A glutamate near the end of a helix, contacted by two heavy-chain loops at once, lay at the center of the modelled binding site on an HTH arsR-type domain-containing protein from Halobacteria. The binder was an antibody Fv, and each candidate was compared with the best design so far. Nothing was measured experimentally; all structures and binding effects were computational predictions.

Target sequence: MAAETAHTTPDPDEKDLEQYVDQRLFNDSMGTLADHTARKAALGDERRYAILFLLWEREEVARKELAAAIDDDSFDLSHHLGELVDVGLVARVGAPEDGDGRQTFYKITHLGCQEVDADFRNITGSDPSQ

Starting design: VH: QVQLQESGPGLVKPSETLSLTCTVSGFSVNIFFWHWVRQAPGKGLEWLGVIFSNIIKLYNTPFTSRLTISVDTSKNQFSLKLSSVTAADTAVYYCARSDEVAFDHWGQGTLVTVSS VL: EIVLTQSPDFQSVTPKEKVTITCRASQSVGKSLHWYQQKPDQSPKLLIKHASTLESGIPSRFSGSGSGTDFTLTINSLEAEDAATYYCQQGYGAHLTFGQGTKLEIK

Co-folded model of the target and the binder:
């Protein structure tokens, strides 16, 4: 029974390790190990990552255009965009000044840029241009 | 060195499908964004669309119903199909690569004439 | 759709003079504005990326400036080989557009 094992040794080593990593990596930041791992998990889907990369290049894209770009009825775009928004990699923004007001746009955040910039460097060995 | 080369028929009949292939050498077609751009004789440059792997495809608005861009990874190629062509589709067609949305590599271009 | 309007459409210019070409966007494109040179029967060639960054191998007489909606390409001392058509291109958002082009001819 997993419950009995958890009762006898509740989280002492687990808490210490998480706290240690938080202090080593996130000491002065607003982030935590949990936030960091949630963001990494959000990038574990190939098509979701591709959306983030497109926004990294194009800065701002309408939901309609994202839906058209991924021509796959089985792809739940609203769920995947929600995953990116929930972990702070993408933000929902209002319509442009001359839009119809119902149009939703998506934009990469600073954290999203940091994630792609790091991957670009690690994978290609080069810094991104801008 | 990245090189791009367009290939395909130079003459297409009205109402038929224009089909072109861009062969990419020196780089994997699955990395970066790959575009088609055209230029009617004596006119300016017109962006047609882009593909990133087989995952992201964006088409310029006038072409959304007629244009298909696809990738063939095994041949390191990407292609363009433009259906229901008219004389207005006569142009030099370029394939190009972008990096951070600047077109840093271009093919030589191939003239496609739409004529009976 | 973001419309880019270049000015002028044509300019006949004397070698060694400074040439200025403008590009105006119908909405802000930030710094996502790039410049190309196209000589007759050749492919376009990237000159300036991200408004002001000179592409490798491009002579230093070329420079770019601007942000938002108003951008400028400058050739400080025109050479005969600079006779070409110049295009601006925006990379903001989903759809890319080019300006209508500016043709430079040598007097």
């Amino acid at each position: 029974m997993a419950a009995e094992t958890a009762h006898t040794t509740p989280d002492p080593d687990e808490k210490d390790l998480e706290q240690y990593v938080d202090q080593r990596l996130f000491n002065d930041s607003m982030g935590t190990l949990a936030d960091h791992t949630a963001r990494k998990a959000a990038l574990g889907d190939e098509r979701r990552y591709a959306i983030l990369f497109l926004l990294w290049e194009r800065e701002e894209v309408a939901r309609k255009e994202l839906a058209a770009a991924i021509d796959d009825d089985s792809f739940d775009l609203s769920h995947h965009l929600g995953e990116l928004v929930d972990v702070g990699l993408v933000a929902r923004v209002g319509a442009p000044e001359d839009g119809d007001g119902r149009q939703t746009f998506y934009k990469i955040t600073h954290l999203g840029c940091q994630e792609v910039d790091a991957d670009f460097r690690n994978i290609t060995g080069s810094d991104p241009s801008q | 060195q990245v090189q791009l080369q367009e290939s395909g028929p130079g003459l297409v009949k009205p109402s038929e499908t224009l089909s072109l292939t861009c062969t990419v050498s020196g780089f994997s077609v699955n990395i970066f964004f790959w575009h088609w751009v055209r230029q009617a004789p004596g006119k300016g440059l017109e962006w047609l669309g882009v593909i990133f792997s087989n995952i992201i495809k964006l088409y310029n608005t006038p072409f959304t119903s007629r244009l298909t861009i696809s990738v063939d990874t095994s041949k390191n190629q990407f292609s363009l199909k433009l259906s229901s062509v008219t004389a207005a589709d006569t142009a030099v067609y370029y394939c190009a690569r972008s990096d951070e949305v600047a077109f840093d590599h271009w093919g030589q271009g191939t003239l496609v004439t739409v004529s009976s | 759709e973001i419309v880019l309007t270049q000015s002028p459409d044509f300019q006949s210019v004397t070698p060694k003079e400074k040439v200025t070409i403008t590009c105006r966007a119908s909405q802000s494109v930030g710094k996502s504005l790039h410049w190309y040179q196209q000589k007759p029967d050749q492919s376009p060639k990237l000159l300036i990326k991200h408004a002001s960054t000179l592409e490798s191998g491009i002579p230093s007489r070329f420079s770019g400036s601007g942000s938002g909606t108003d951008f400028t390409l400058t050739i400080n001392s025109l050479e005969a080989e600079d006779a070409a058509t110049y295009y601006c291109q925006q990379g903001y958002g989903a759809h890319l557009t080019f300006g209508q082009g500016t043709k430079l001819e040598i007097k």

Residues were numbered sequentially along each chain, not by an antibody scheme.

## Candidate 1: heavy S98I

Heavy S98I left predicted binding essentially unchanged and was not kept. At this CDR-H3 position, serine and isoleucine both only grazed target Glu57, the central glutamate. Heavy Phe27 and Phe32 gained packing while heavy Ile56 and Glu100 lost contacts, changes that may have offset one another.

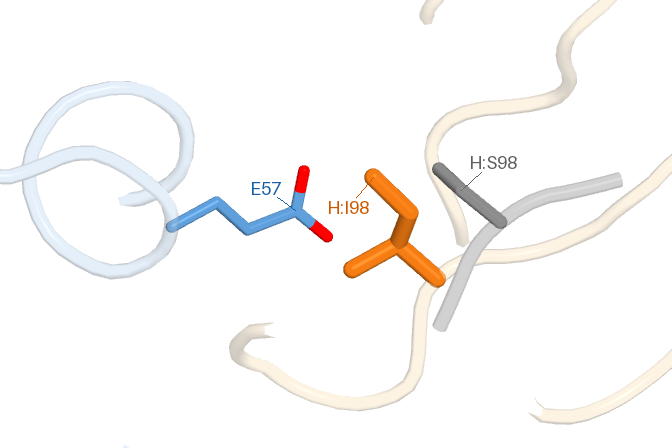
Heavy S98I beside target Glu57, with the old side chain in gray, the new one in orange and the target in blue. Here and below, any dashes link polar atoms that lie close in one sampled model; the text counts only contacts that most of the models share.

## Candidate 2: light G93I

Light G93I gave a predicted loss and was set aside. The CDR-L3 glycine had hydrogen bonded through its backbone to target Arg58, whereas the variant could not be placed reliably. A branched side chain may have obstructed that close backbone approach.

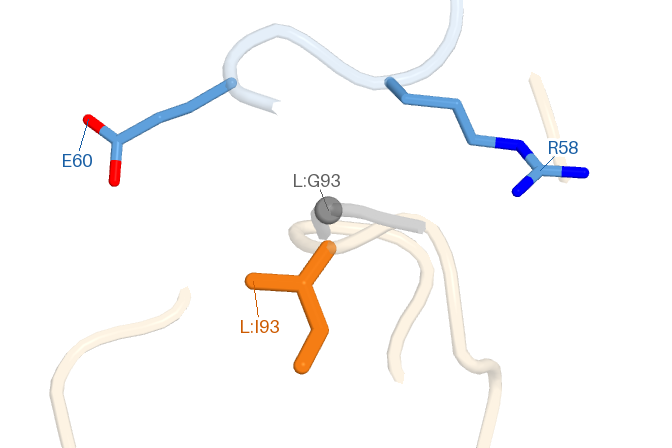
Light G93I, overlaid on the earlier design's pose, with target Arg58 and Glu60.

## Candidate 3: heavy F52V

With heavy F52V, the Fv was expected to be a weaker binder, so phenylalanine stayed. Its ring in CDR-H2 had rested against target Ala50. The variant's placement was uncertain, but valine was plausibly too short to cover this small helix residue.

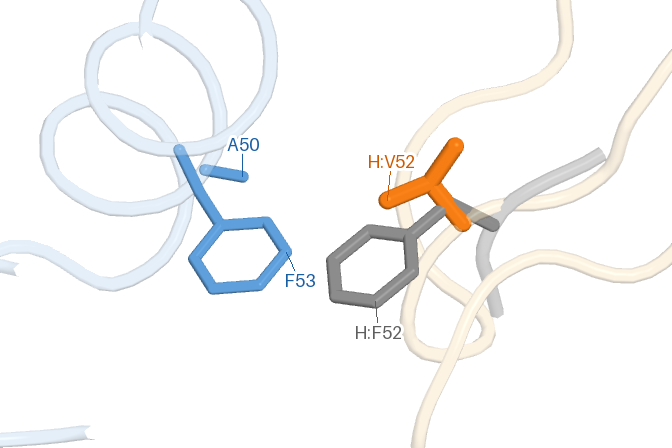
Heavy F52V with target Ala50 and Phe53.

## Candidate 4: heavy D99V

Heavy D99V produced a predicted gain and was carried forward. The CDR-H3 aspartate had held a negative charge close to target Glu57. Valine made little contact with that residue, so the benefit probably came from relieving repulsion rather than from new packing.

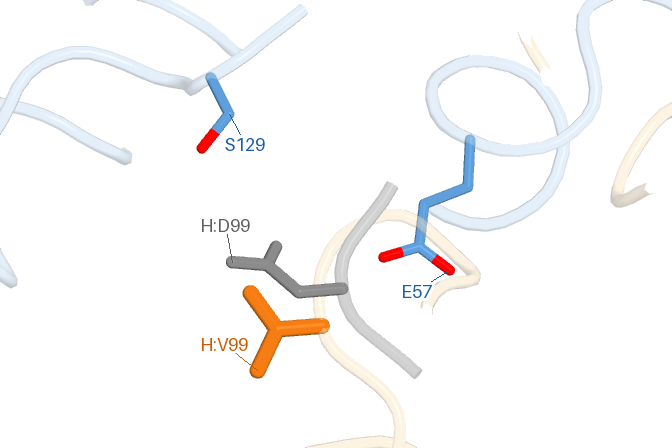
Heavy D99V with target Glu57 and Ser129.

## Candidate 5: heavy I56M

A large predicted loss followed heavy I56M, which was dropped. The CDR-H2 isoleucine had packed against target Ala50 and Leu54, and no dependable complex emerged with methionine. Since both side chains are hydrophobic, the compact, branched shape of isoleucine may have mattered.

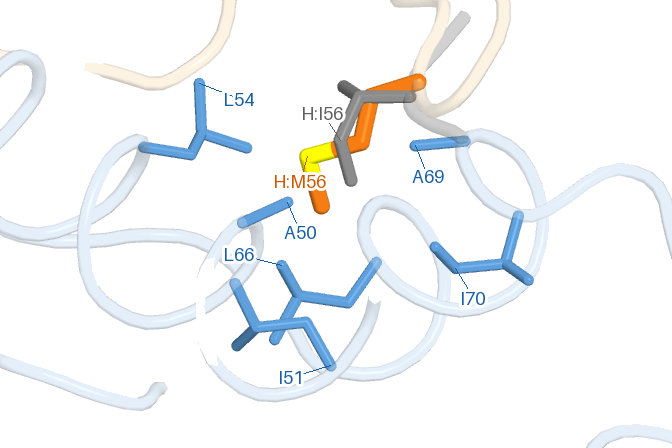
Heavy I56M among target Ala50, Ile51, Leu54, Leu66, Ala69 and Ile70.

## Candidate 6: heavy F52V

Heavy F52V, now made in the design carrying heavy Val99, gave a large predicted loss and was again discarded. Phenylalanine had covered target Ala50, and the valine variant once more lacked a reliable binding mode. Removing the CDR-H3 charge apparently had not made the ring dispensable.

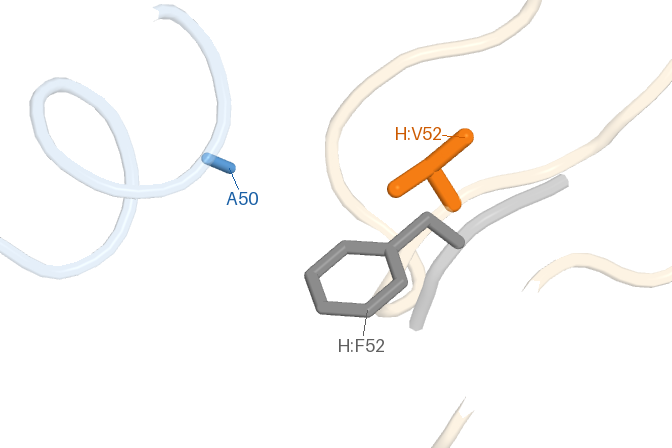
Heavy F52V beside target Ala50.

## Candidate 7: heavy V50W

The heavy V50W candidate was expected to be a much weaker binder and was not retained. This CDR-H2 valine had only brushed target Arg58. The variant's orientation was unresolved, leaving the cause unclear, although the bulky indole may have crowded neighboring residues.

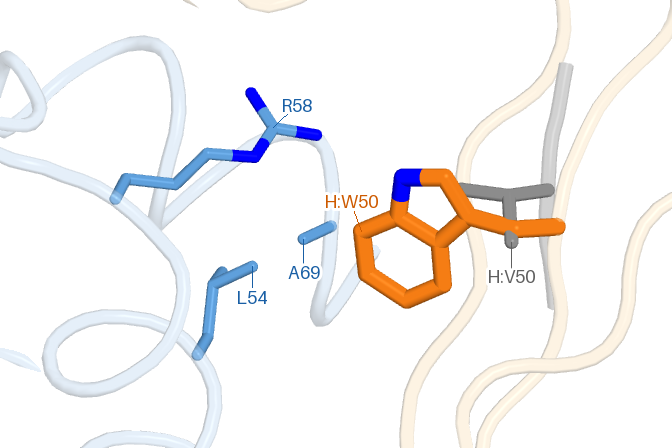
Heavy V50W with target Leu54, Arg58 and Ala69.

## Candidate 8: heavy E100R

Heavy E100R brought a large predicted gain, and this candidate became the best design so far. The CDR-H3 glutamate had packed against target Trp56, Pro128 and Ser129 and hydrogen bonded to Ser129 and Gln130. Arginine gave up the contacts with the target's tail but kept the Trp56 packing and a backbone hydrogen bond to target Glu57. It added a hydrogen bond to the Trp56 backbone and a salt bridge with target Glu59.

A positive charge probably suited this acidic stretch better. Elsewhere, heavy Phe27, Ile31 and Phe32 gained packing on target Thr124, Ile123 and Phe120, respectively, while light Tyr92 and Gly93 lost contacts.

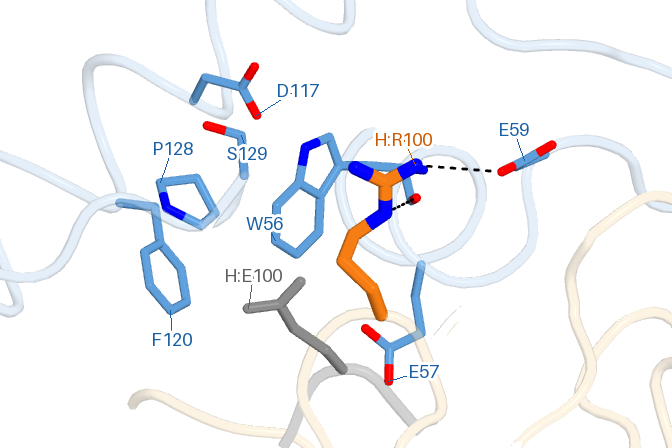
Heavy E100R with target residues including Trp56, Glu57, Glu59, Pro128 and Ser129.

## Candidate 9: heavy R100N

Heavy R100N caused a large predicted loss, so arginine remained. Asparagine preserved only the backbone hydrogen bond to target Glu57, losing the Trp56 contacts and the Glu59 salt bridge. Heavy CDR-H1 packing on target Ile123 and Thr124 also disappeared, although light Gly93 regained a backbone bond to target Arg58. A short, neutral side chain apparently could not replace the reach and charge of arginine.

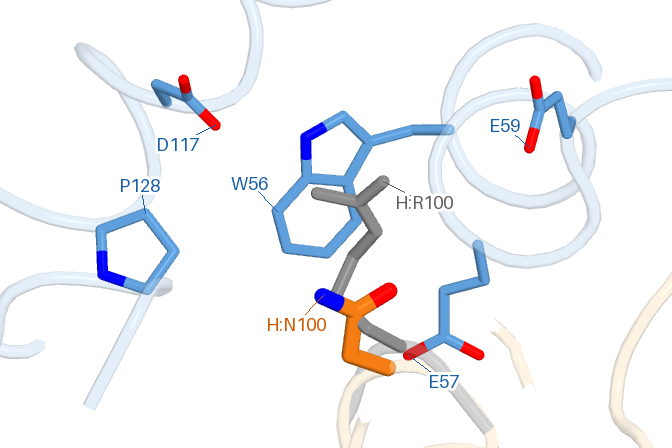
Heavy R100N with target Trp56, Glu57, Glu59, Asp117 and Pro128.

## Candidate 10: heavy V101G

Heavy V101G was expected to make a stronger binder and joined D99V and E100R in the best design so far. Glycine lost the valine's packing against target Glu57 and Arg58 but retained the backbone hydrogen bond to Glu57. Heavy Val99 now packed against target Trp56, and light Ser32 and Tyr92 engaged target Glu59, which lost its salt bridge with heavy Arg100. Removing the side chain may have let CDR-H3 and the light chain settle more favorably.

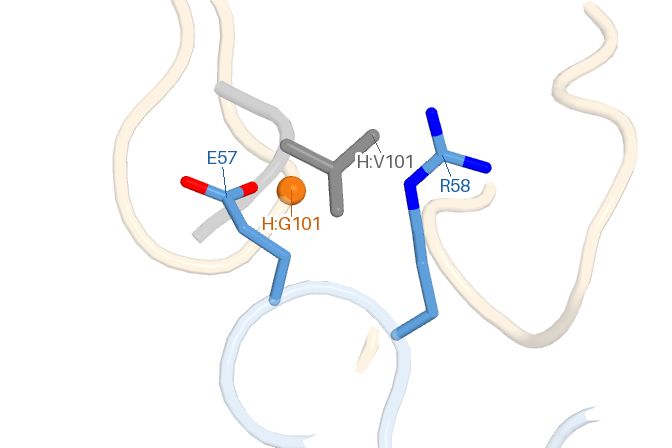
Heavy V101G with target Glu57 and Arg58.

## Candidate 11: heavy I56F

Heavy I56F was rejected with a large predicted loss. Phenylalanine kept the isoleucine's contacts with target Ala50, Leu54, Ala69 and Ile70 and also reached Ile51. Light Tyr92 gained a backbone bond to target Glu60, but heavy CDR-H1 lost packing on target Ile123 and Thr124. The larger ring may have shifted the Fv at the expense of that edge.

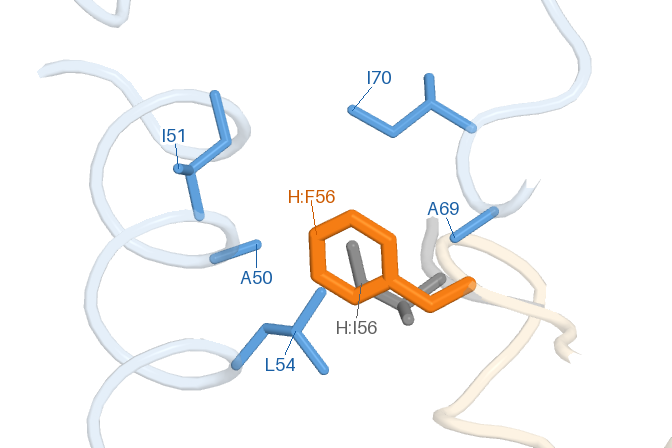
Heavy I56F among target Ala50, Ile51, Leu54, Ala69 and Ile70.

## Candidate 12: heavy F33R

A much weaker binder was expected from heavy F33R, and it was not kept. The CDR-H1 phenylalanine had lain against target Phe53, Leu54 and Glu57; with arginine, no trustworthy arrangement was found. Placing a charge on this largely hydrophobic patch probably cost more than any attraction to Glu57 could repay.

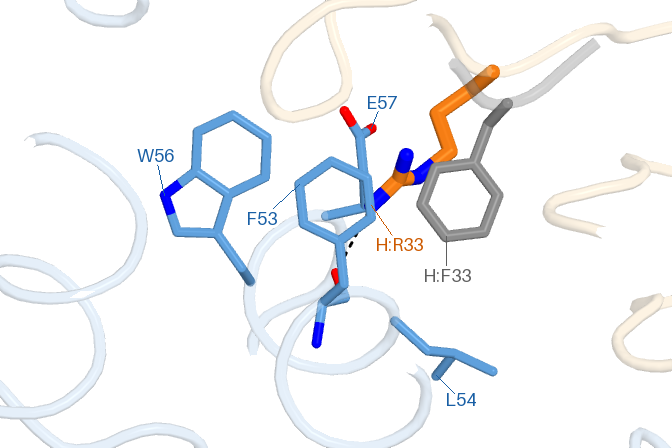
Heavy F33R with target Phe53, Leu54, Trp56 and Glu57.

## Candidate 13: light G91R

Light G91R gave neither a clear predicted gain nor a loss, and glycine stayed. That CDR-L3 residue had scarcely reached target Glu57 and Arg58. Arginine packed against Arg58, hydrogen bonded to the target backbone at Trp56, Arg58 and Glu59, and formed a salt bridge with Glu59. Light Tyr92 gained backbone bonds while light Gly93 lost one. The richer contacts did not explain the neutral result.

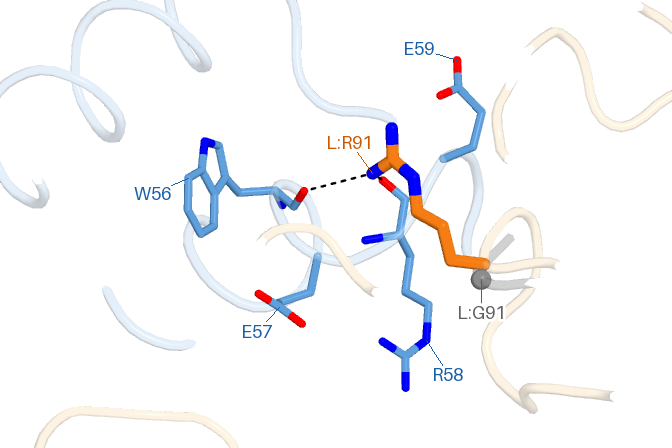
Light G91R with target Trp56, Glu57, Arg58 and Glu59.

## Candidate 14: light Y92H

Predicted binding was about the same after light Y92H, which was not adopted. The CDR-L3 tyrosine had packed against target Glu59 and Glu60, whereas histidine hydrogen bonded to Glu59. The two interactions seemed roughly interchangeable at this polar edge.

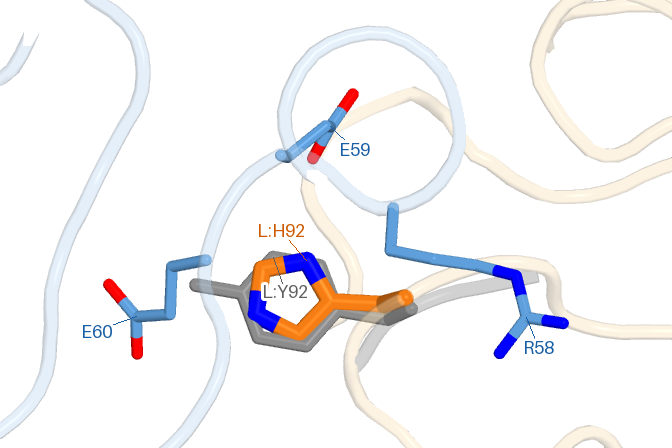
Light Y92H with target Arg58, Glu59 and Glu60.

## Candidate 15: heavy F52Y

Heavy F52Y made no appreciable difference to predicted binding, so phenylalanine was retained. Both rings lay against target Ala50 and Phe53, suggesting that the ring did the work and the hydroxyl was merely tolerated.

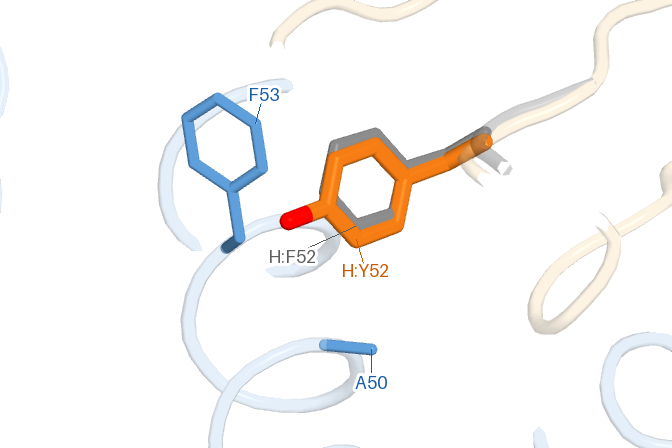
Heavy F52Y with target Ala50 and Phe53.

## Candidate 16: heavy F52P

Heavy F52P led to a large predicted loss and was discarded. Proline lost the packing on target Ala50 and Phe53 and only skimmed Leu54. Heavy Ile55 traded target Glu46 and Ala50 for Asp71 and Phe75, and heavy Ile56 traded target Ala69 for Ile51. Losing the ring, perhaps compounded by proline's backbone constraint, appeared to displace CDR-H2.

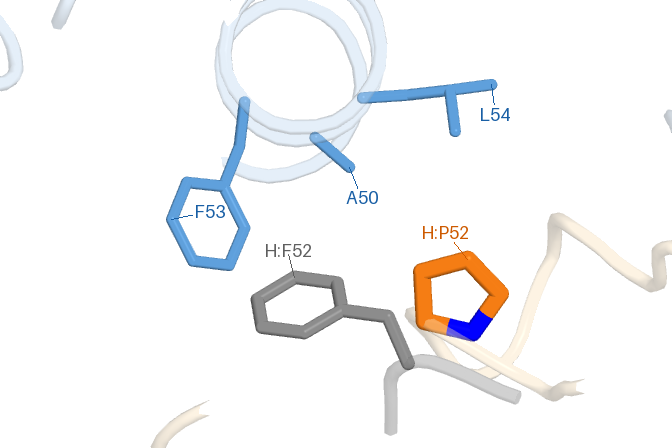
Heavy F52P with target Ala50, Phe53 and Leu54.

## Resulting design and target preferences

The best design overall was candidate 10, carrying heavy D99V, E100R and V101G. It was expected to be a much stronger binder than the starting Fv, and its interface was modelled with confidence.

Final design: VH: QVQLQESGPGLVKPSETLSLTCTVSGFSVNIFFWHWVRQAPGKGLEWLGVIFSNIIKLYNTPFTSRLTISVDTSKNQFSLKLSSVTAADTAVYYCARSVRGAFDHWGQGTLVTVSS VL: EIVLTQSPDFQSVTPKEKVTITCRASQSVGKSLHWYQQKPDQSPKLLIKHASTLESGIPSRFSGSGSGTDFTLTINSLEAEDAATYYCQQGYGAHLTFGQGTKLEIK

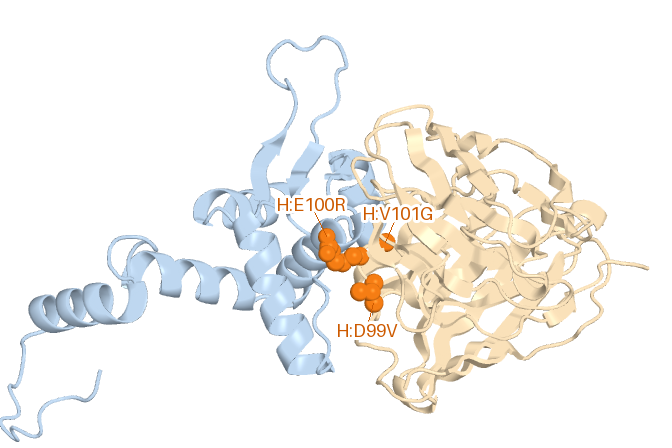
The whole final complex, with the target in pale blue, the binder in pale orange and side chains differing from the start as orange spheres.

The predictions favored a closely fitted hydrophobic surface against target Ala50, Phe53, Leu54 and Ala69. This meant phenylalanine at heavy 33, phenylalanine or tyrosine at heavy 52, and isoleucine at heavy 56, flanked by heavy Ile55 and Leu58. Heavy CDR-H1 extended the packing to target Phe120, Ile123 and Thr124.

Along target Trp56 to Glu59, they favored a CDR-H3 tip without negative charge: a neutral valine at heavy 99, a long, positive arginine at heavy 100, and glycine at heavy 101. Glycine was also preferred at light 93, whose backbone bonded to target Arg58, whereas light 91 and 92 tolerated the mutations tried.

The predictions argued against acidic residues at heavy 99 and 100, removing the ring at heavy 52, reshaping the side chain at heavy 56, placing arginine at heavy 33, and adding bulk at heavy 50 or light 93.